# A nanobody against a Lactococcus nucleotidyltransferase domain

The surface covered by this nanobody belonged to a nucleotidyltransferase domain-containing protein from Lactococcus. It took in a helix bearing aromatic and acidic side chains, a neighbouring strand, and nearby loops and helices. All structures here were computed, and every verdict on binding came from those models, not from measurement.

Target sequence: MSVLSMKEIVEKIRPIIKEYQIPEVWIFGSYARNEASENSDIDLVVNSSDIDDYAFLFDLEEKIEKVLNRSVDIIEEETLYNKRTPQRERFNTSVRNEMFKLI

Starting nanobody: EVQLVESGGGLVQAGGSLGLSCSASGLIFRLYAMGWYRQAPGKQREFVARIYPSGSTFYADTVKGRFTISRDNAKNTVYLQMNSLKPEDTAVYYCSSYGPFGERYWGQGTLVTVSS

The two are predicted to dock like this:
């Protein structure tokens, strides 16, 4: 098992992203910082139309995990702008500072 | 306040089996993905297994076929059954919960030691 390249990630997830009609995907975390190891999670931000549908986001995450054969964490972009707690605000700021667009 | 409390860790001989459990409070358990990570001394924390609200599971390649994650929503508990244990499975095992907003909660960990 090796660290996936950005090209590999994009190629493998694009059919799923298209199926789910996700217009934009960003990457953050160790992959975005170029610090990933072979056991690192792949951390993604997606732009979707329905933040209240937990089944949709978990289903998307599960499919991407299976295609990449890596643990994947997906968050909805809109939540990066909600200031729920100081801890969440620090997390949101960190993600926004490091994320970059994949799709 | 979300609390995750692991139990079931201990010393076991190579080839043996051990079951871990994690009780969750302060969250609507049936709506969360639950999981296990582990960290050996001097190493990065690594993913072990995850179980989604649907019941679907995902495993790290290093444990596939040997470990089984399950959940009991009535008891707010996630389990990790570990079979065919190897010395390289020695680690502190952490329960995690993962919600739709990307927030993750962690337990304090339970030590599993596999002797050769």
């Amino acid at each position: 098992m090796s660290v996936l390249s950005m090209k590999e990630i994009v190629e493998k997830i694009r059919p799923i992203i298209k199926e789910y009609q996700i217009p934009e995907v960003w990457i953050f975390g160790s992959y975005a910082r170029n610090e990933a190891s072979e056991n690192s999670d792949i951390d993604l931000v997606v732009n979707s139309s329905d933040i209240d549908d937990y089944a949709f986001l978990f289903d998307l995450e599960e499919k991407i995990e299976k295609v990449l054969n890596r643990s994947v964490d997906i968050i909805e972009e809109e939540t990066l702008y909600n200031k729920r707690t100081p801890q969440r605000e620090r997390f949101n700021t960190s993600v926004r500072n490091e994320m970059f667009k994949l799709i | 306040e979300v609390q995750l409390v692991e139990s079931g860790g201990g010393l076991v001989q190579a080839g043996g089996s051990l079951g871990l459990s994690c009780s969750a409070s302060g969250l609507i358990f049936r709506l969360y993905a639950m999981g296990w990570y582990r960290q050996a001394p001097g190493k990065q924390r690594e993913f072990v297994a995850r179980i989604y609200p649907s019941g679907s599971t995902f495993y790290a390649d290093t444990v596939k076929g040997r470990f089984t994650i399950s959940r009991d929503n009535a008891k707010n508990t996630v389990y990790l059954q570990m079979n065919s244990l190897k010395p390289e499975d020695t680690a502190v095992y952490y329960c995690s919960s993962y919600g739709p907003f990307g927030e993750r909660y962690w337990g304090q960990g339970t030590l599993v030691t596999v002797s050769s």

Residues are numbered sequentially along each chain, not by an antibody scheme, and changes always refer to the nanobody. Each design was compared with the baseline, the best design up to that point, beginning with the starting sequence.

## 1. S56D

S56D, in CDR2, greatly reduced predicted binding. The serine had hydrogen-bonded to target Glu62, and the model could not place the variant reliably. Setting one carboxylate beside another probably turned an attraction into a repulsion.

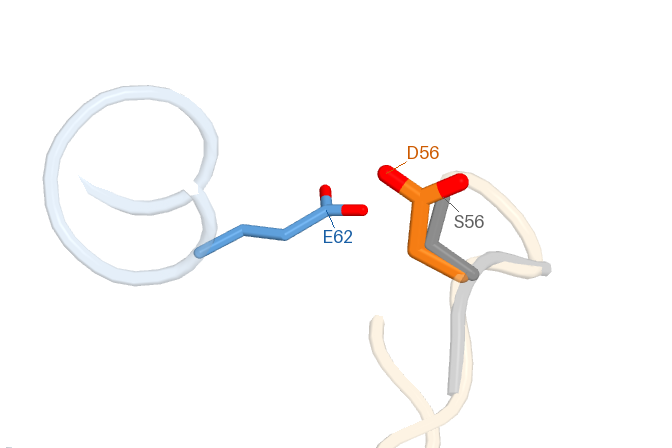
S56D overlaid on the baseline pose near target Glu62, with the old side chain gray, the new one orange and target residues blue. Throughout, dashed lines are the polar contacts of just the one model drawn; the text goes by what most predictions agree on, which may be fewer bonds.

## 2. S54N/G102A/R104L

With S54N/G102A/R104L, the nanobody was far less likely to bind, by the model. Ser54 in CDR2 and Gly102 in CDR3 had only grazed the target, whereas Arg104 had formed a salt bridge with target Asp73. Leucine cannot supply that charge, but no dependable complex emerged and the changes were not separated.

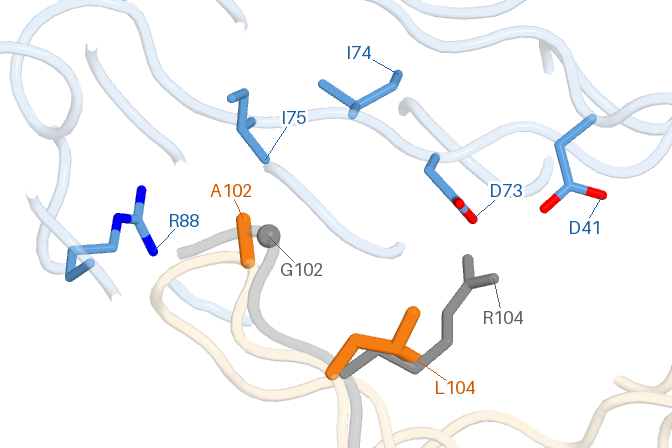
G102A/R104L overlaid on the baseline pose, with target Asp41, Asp73, Ile75 and Arg88.

## 3. Y98R/F101Y

The CDR3 pair Y98R/F101Y was predicted to be highly advantageous and became the baseline. Tyr98 had hydrogen-bonded to target Glu61 and lain against Asp73. Arginine formed salt bridges with both and kept a hydrogen bond to the target's Ile74 backbone. At position 101, contact with target Tyr54 replaced contact with Thr79 and a backbone hydrogen bond to Arg88. Better charge pairing is a plausible explanation, although neither change was tested alone.

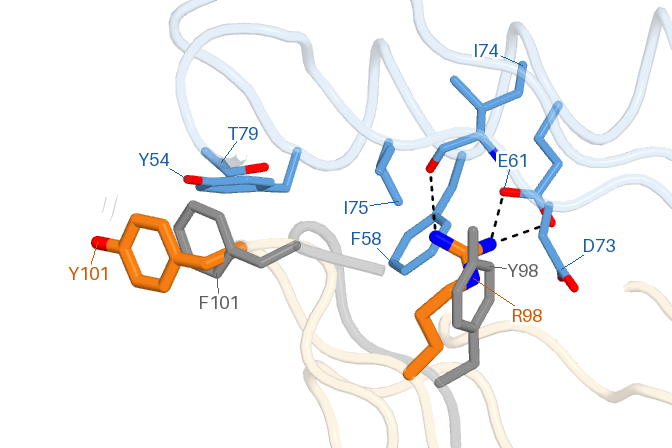
Y98R/F101Y with target Tyr54, Glu61, Asp73, Ile74 and Thr79.

## 4. E103R

Predicted binding fell sharply with E103R in CDR3. The glutamate had brushed target Arg88, and the arginine brushed both Gln87 and Arg88, while nanobody Pro100 gained contact with target Phe58. A positive charge near Arg88 may have been unfavorable in this loop arrangement, but such faint contacts explained little.

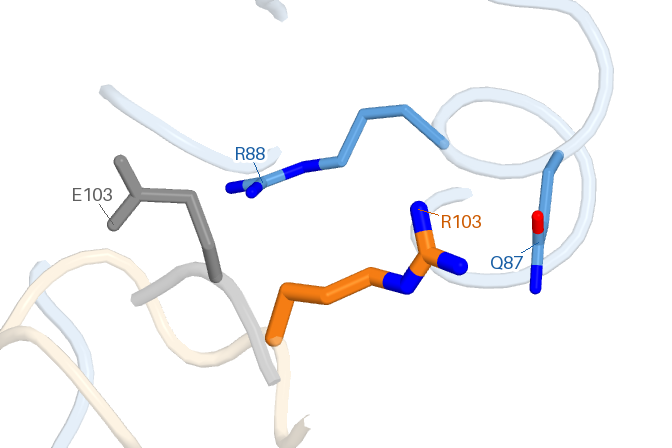
E103R beside target Gln87 and Arg88.

## 5. A33W/P53F/Y101I

A33W/P53F/Y101I was predicted to be severely damaging. Ala33 in CDR1 and Pro53 in CDR2 had both rested against target Phe58, and Tyr101 against target Tyr54. The variant had no reliable binding mode. Large rings may have crowded the space around Phe58, though no single change could be blamed.

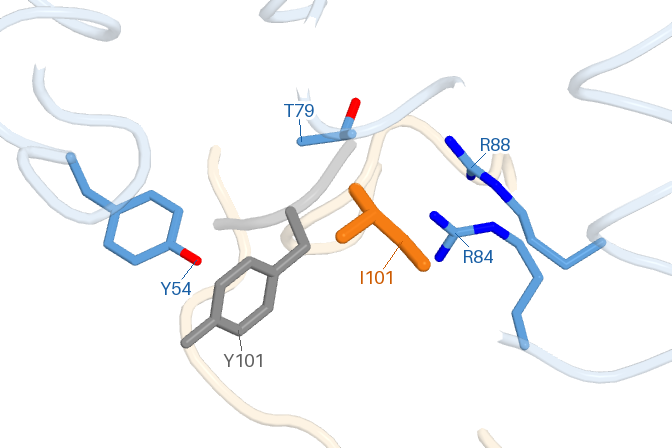
Y101I with target Tyr54, Thr79, Arg84 and Arg88.

## 6. P53Y

P53Y on its own made binding much less likely, by the model. Tyrosine retained proline's contact with target Phe58 and also reached Ala55, so lost contact was not the explanation. Proline's compact shape, or its restraint of the CDR2 backbone, may have mattered more than extra surface.

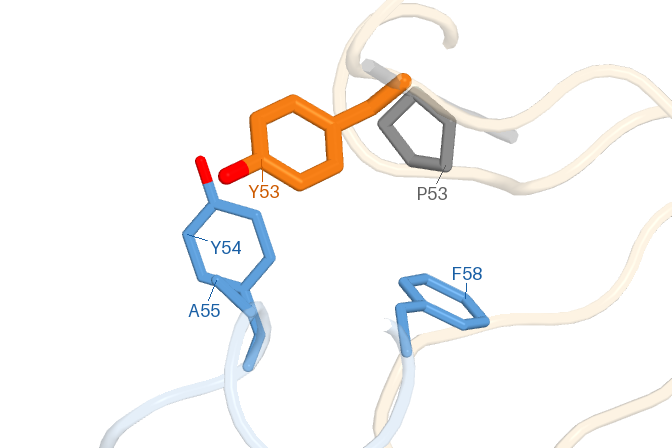
P53Y beside target Tyr54, Ala55 and Phe58.

## 7. R50K

R50K, in CDR2, improved predicted binding and was carried forward. Lysine preserved arginine's salt bridges to target Glu61, Glu65 and Asp73, along with hydrogen bonds to Ser71 and the Val72 backbone. It also settled against Glu65. Its smaller charged group perhaps fitted this acidic cluster more comfortably.

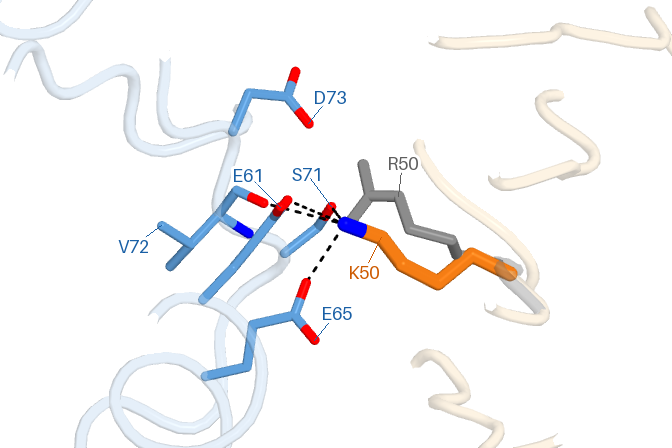
R50K among target Glu61, Glu65, Ser71, Val72 and Asp73.

## 8. L31A/A33G/Y101H

Predicted binding was essentially unchanged by L31A/A33G/Y101H, and the baseline stood. In CDR1, Ala31 still met target Tyr54 as leucine had, but Gly33 largely gave up alanine's contact with target Phe58. Tyr101, which in this baseline made a backbone hydrogen bond to target Arg88, gave way to a histidine that hydrogen-bonded to Glu76. Nanobody Ser54 gained a hydrogen bond to target Glu62, while nanobody Asp61 lost one to Asn69. Gains and losses may have cancelled.

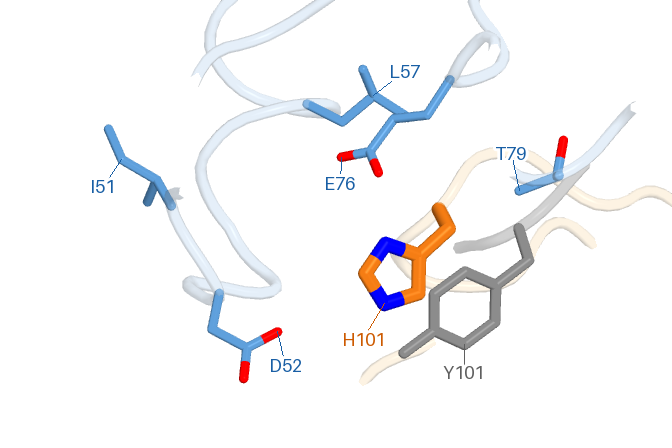
Y101H with target Leu57, Glu76 and Thr79.

## 9. Y52K/S54L/R104S

Y52K/S54L/R104S left the nanobody far less likely to bind, by the model. Tyr52 in CDR2 had lain across target Phe58, Glu61 and Glu62, hydrogen-bonding to Glu61 and Glu65. Its ring was removed together with the Arg104 salt bridge to target Asp73 and the peripheral Ser54. No trustworthy complex resulted, suggesting that a new positive charge could not offset these combined losses.

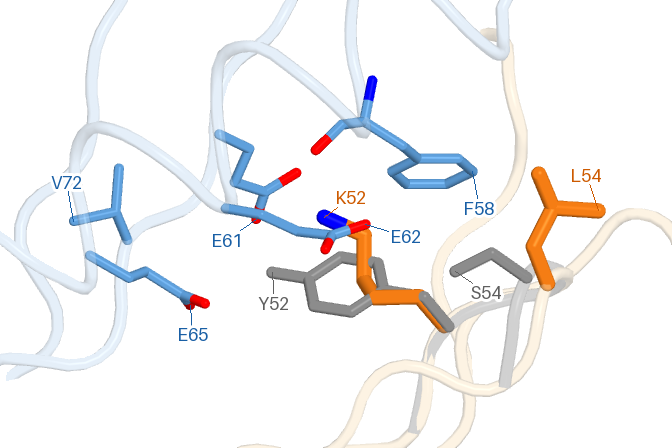
Y52K/S54L overlaid on the baseline pose, with target Phe58, Glu61, Glu62 and Glu65.

## 10. Y52H/R104H

Y52H/R104H reduced predicted binding. His52 still touched target Glu61 and Glu62 and hydrogen-bonded to Glu65, but lost tyrosine's contact with Phe58 and its bond to Glu61. His104, shorter than arginine and usually neutral, scarcely reached target Asp73. The hydrogen bond to target Glu62 also passed from nanobody Ser56 to Ser54. Either histidine could have contributed to the decline.

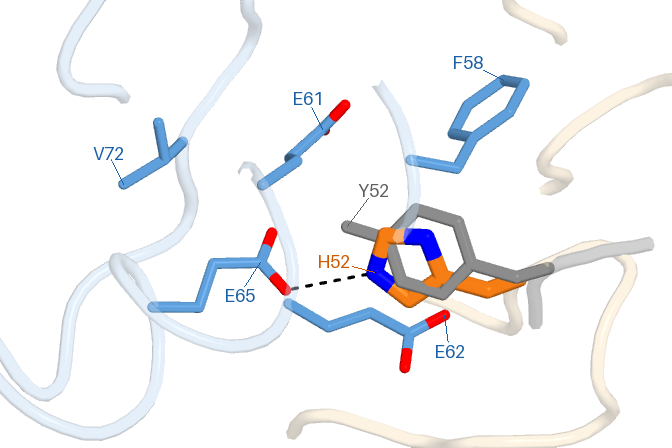
Y52H with target Phe58, Glu61, Glu62 and Glu65.

## 11. Y52W

The single change Y52W was predicted to be strongly damaging. Tryptophan covered target Phe58, Glu61, Glu62 and Glu65 and hydrogen-bonded to Glu61, but lacked tyrosine's hydrogen bond to Glu65. Nearby, nanobody Lys50 lost its bond to target Ser71. The site seemed to suit tyrosine's particular combination of ring size and hydroxyl position.

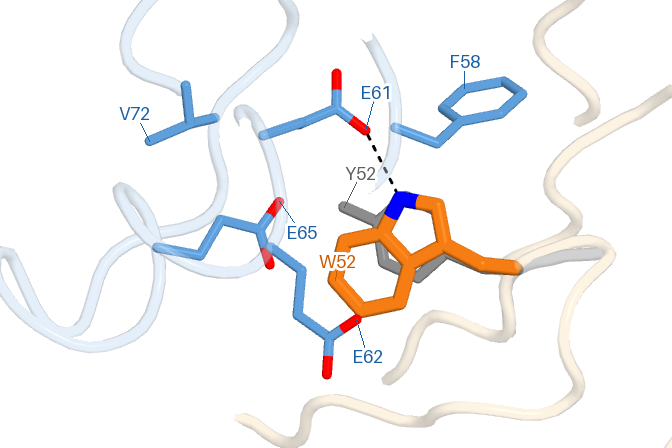
Y52W with target Phe58, Glu61, Glu62 and Glu65.

## 12. P53M

P53M brought a large drop in predicted binding. Methionine lay against target Phe58 just as proline had, so the contacts did not account for the result. Since tyrosine had also fared poorly here, proline's role in shaping the loop was a reasonable inference.

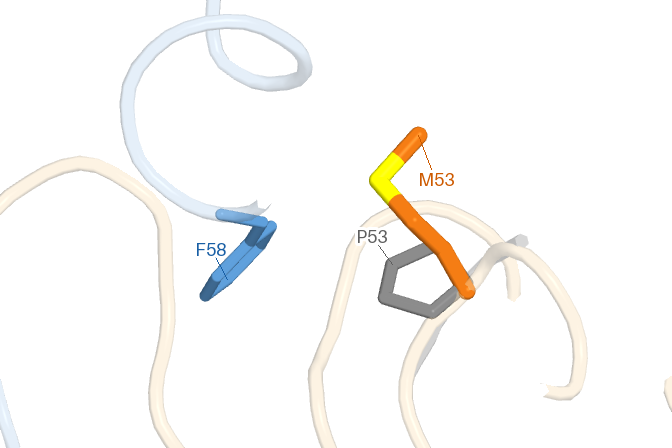
P53M against target Phe58.

## 13. F58N/G99F

By the model, F58N/G99F was much less likely to bind. The nanobody's own Phe58, in CDR2, had spread over target Glu65, Asn69, Arg70 and Ser71, whereas asparagine offered only a hydrogen bond to Glu65. In CDR3, Phe99 reached target Tyr54, which glycine had not, and Pro100 met Leu57. Framework hydrogen bonds from Gln44 to target Ser37 and from Asp61 to target Asn69 disappeared. Losing the broad aromatic contact may have outweighed the CDR3 gains.

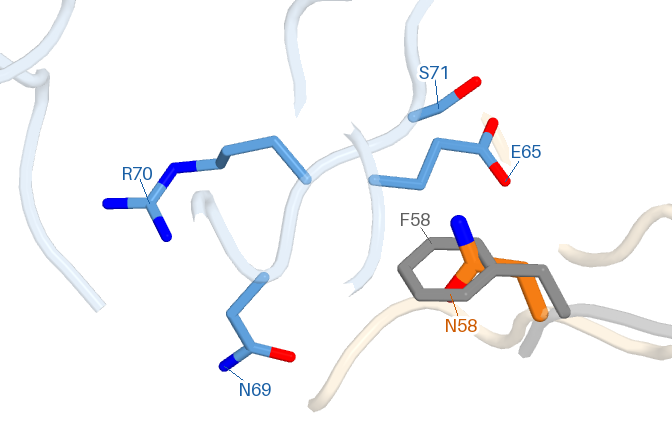
F58N with target Glu65, Asn69, Arg70 and Ser71.

## 14. K50Y/P53F/E103W

Predicted binding was greatly reduced by K50Y/P53F/E103W. Aromatic rings replaced the lysine that bridged target Glu61, Glu65 and Asp73, the proline against target Phe58, and the glutamate near target Arg88. The model found no convincing placement. Both the missing charge and the missing proline were plausible causes.

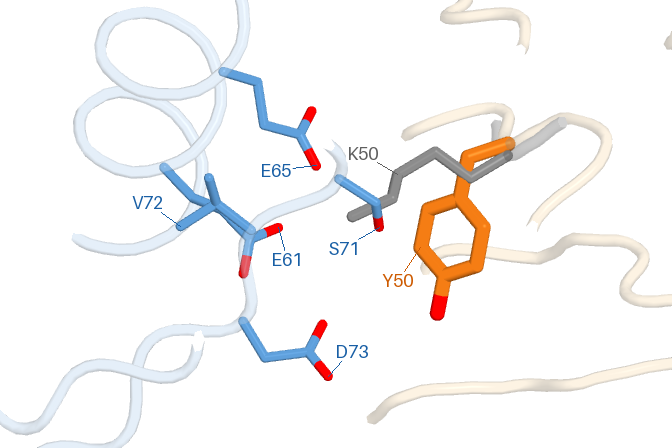
K50Y with target Glu61, Glu65, Ser71 and Asp73.

## 15. K50I/G102F

K50I/G102F was predicted to be very damaging. Ile50 only skimmed target Glu65, having none of lysine's salt bridges or hydrogen bonds. Phe102 made closer contact with target Ile75 than glycine had, but nanobody Arg98 no longer nestled against Asp73, and Tyr101 lost its backbone bond to Arg88. A hydrocarbon side chain probably left the target's clustered acids poorly compensated.

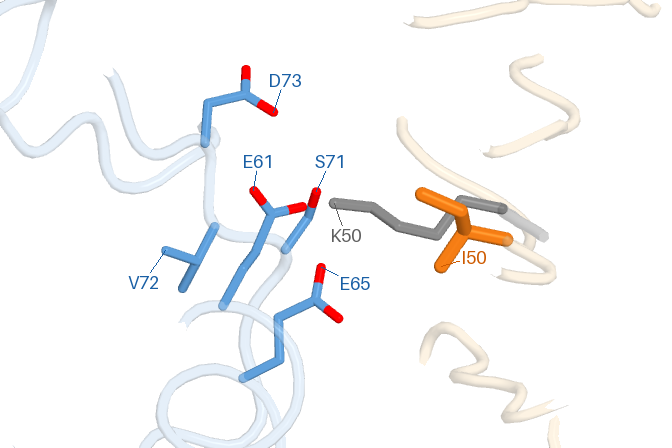
K50I with target Glu61, Glu65, Ser71 and Asp73.

## 16. P100E/Y101L

The CDR3 changes P100E/Y101L were predicted to be tolerated, without displacing the baseline. Pro100 had leaned on target Tyr54, while glutamate made only glancing contact with Leu57 and Phe58. Leu101 rested against target Thr79, and tyrosine's backbone bond to Arg88 was gone. The loop tip appeared able to adopt alternative contacts at little net cost.

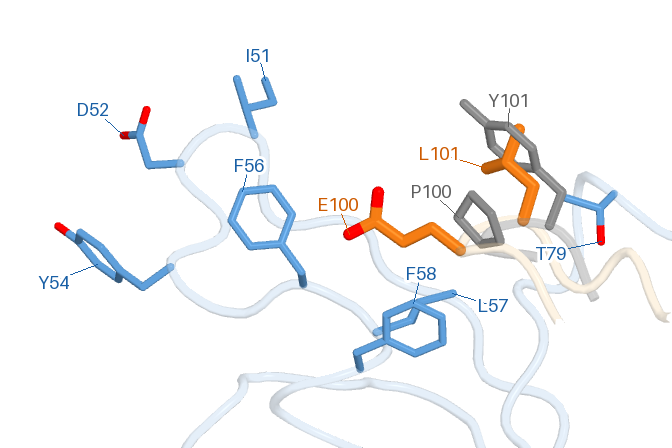
P100E/Y101L with target Tyr54, Leu57, Phe58 and Thr79.

## 17. G99L/E103R/R104K

Predicted binding improved with G99L/E103R/R104K, which became the baseline. Leu99 met target Tyr54, where glycine had merely grazed Phe58. Arg103 lay against target Phe91, and Lys104 kept the salt bridge to Asp73 while adding one to Asp41.

Nanobody Pro100 gained contact with target Leu57 and a backbone-to-backbone hydrogen bond with Glu76. Tyr101 exchanged its bond to target Arg88 for contact with Tyr54, which nanobody Leu31 left. E103R alone had been strongly unfavorable on an earlier baseline, so its effect may have depended on this rearranged loop. The gain could be credited only to the whole set.

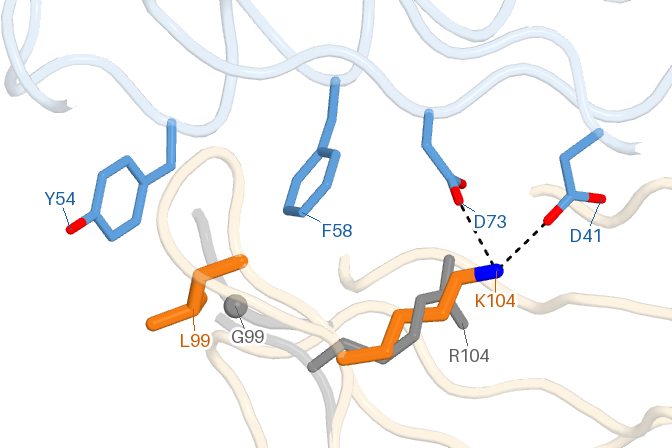
G99L/R104K with target Asp41, Tyr54, Phe58 and Asp73.

## 18. K50L/S54N/K104R

K50L/S54N/K104R made the nanobody far less likely to bind, by the model, and no reliable complex was obtained. Ser54 had been marginal to the interface, and arginine preserved the charge with which Lys104 had paired with target Asp41 and Asp73. Suspicion therefore fell mainly on leucine, which could not replace the salt bridges of Lys50, although it was not tested alone.

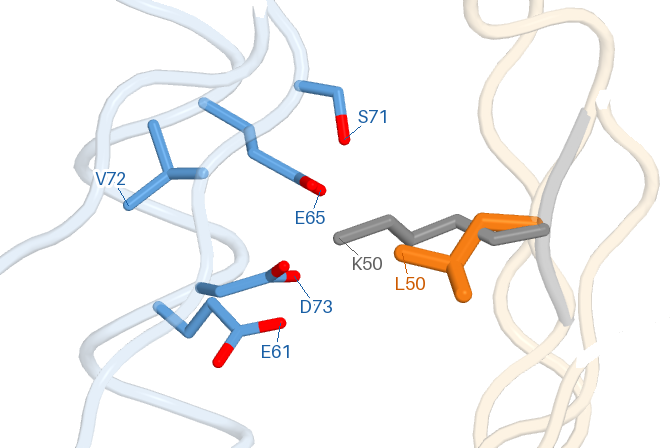
K50L overlaid on the baseline pose, with target Glu61, Glu65, Ser71 and Asp73.

## 19. S56D/R98N

S56D/R98N lowered predicted binding. Asp56 pressed its negative charge close to target Glu62, where serine had made a hydrogen bond. Asn98 lost arginine's salt bridges to target Glu61 and Asp73 and its bond to the Ile74 backbone, and nanobody Lys104 parted from target Asp41. Both changes plausibly worsened the charge match with this acidic surface.

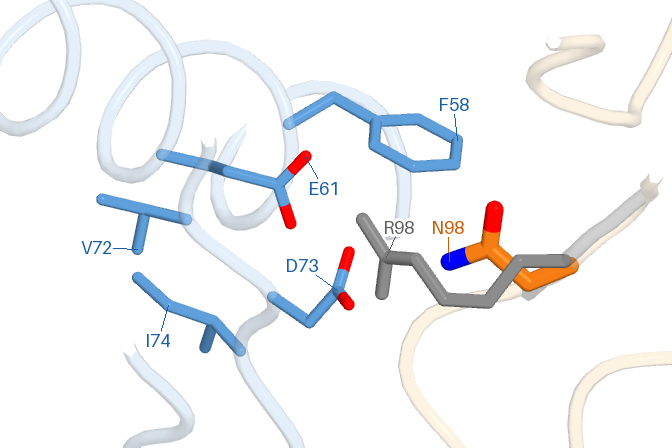
R98N with target Phe58, Glu61, Asp73 and Ile74.

## What the target wants from a binder

The best design came from design 17 and carried R50K/Y98R/G99L/F101Y/E103R/R104K. Its interface was modelled with confidence, and its predicted binding was far better than that of the starting nanobody.

Final nanobody: EVQLVESGGGLVQAGGSLGLSCSASGLIFRLYAMGWYRQAPGKQREFVAKIYPSGSTFYADTVKGRFTISRDNAKNTVYLQMNSLKPEDTAVYYCSSRLPYGRKYWGQGTLVTVSS

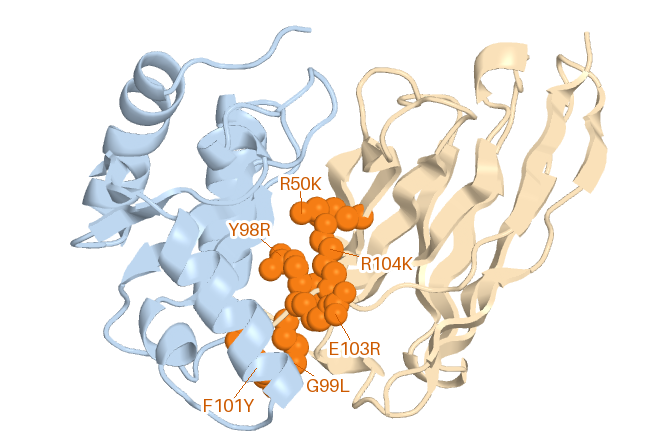
The final complex, with the target pale blue, the nanobody pale orange and side chains that differ from the start shown as orange spheres.

The predictions favored positive charges facing the target's acids: Lys50 among Glu61, Glu65 and Asp73, Arg98 between Glu61 and Asp73, and Lys104 between Asp41 and Asp73. Only at position 50 was the preference for lysine over arginine isolated.

In CDR2 they favored tyrosine at 52, proline at 53, a neutral hydrogen-bonding serine at 56 and, less certainly, phenylalanine at 58. Framework Tyr37, Gln44, Glu46, Phe47 and Asp61 extended the interface but were never varied. The CDR3 tip was more permissive, with Leu99, Pro100 and Tyr101 gathered around target Tyr54 in the best design.

The predictions argued against an acid beside target Glu62, tryptophan at 52, larger residues at 53, and Arg103 without its accompanying loop changes. Every design that removed the positive charge at 50 or 104, or the arginine at 98, also fared worse in the model, though always alongside other changes.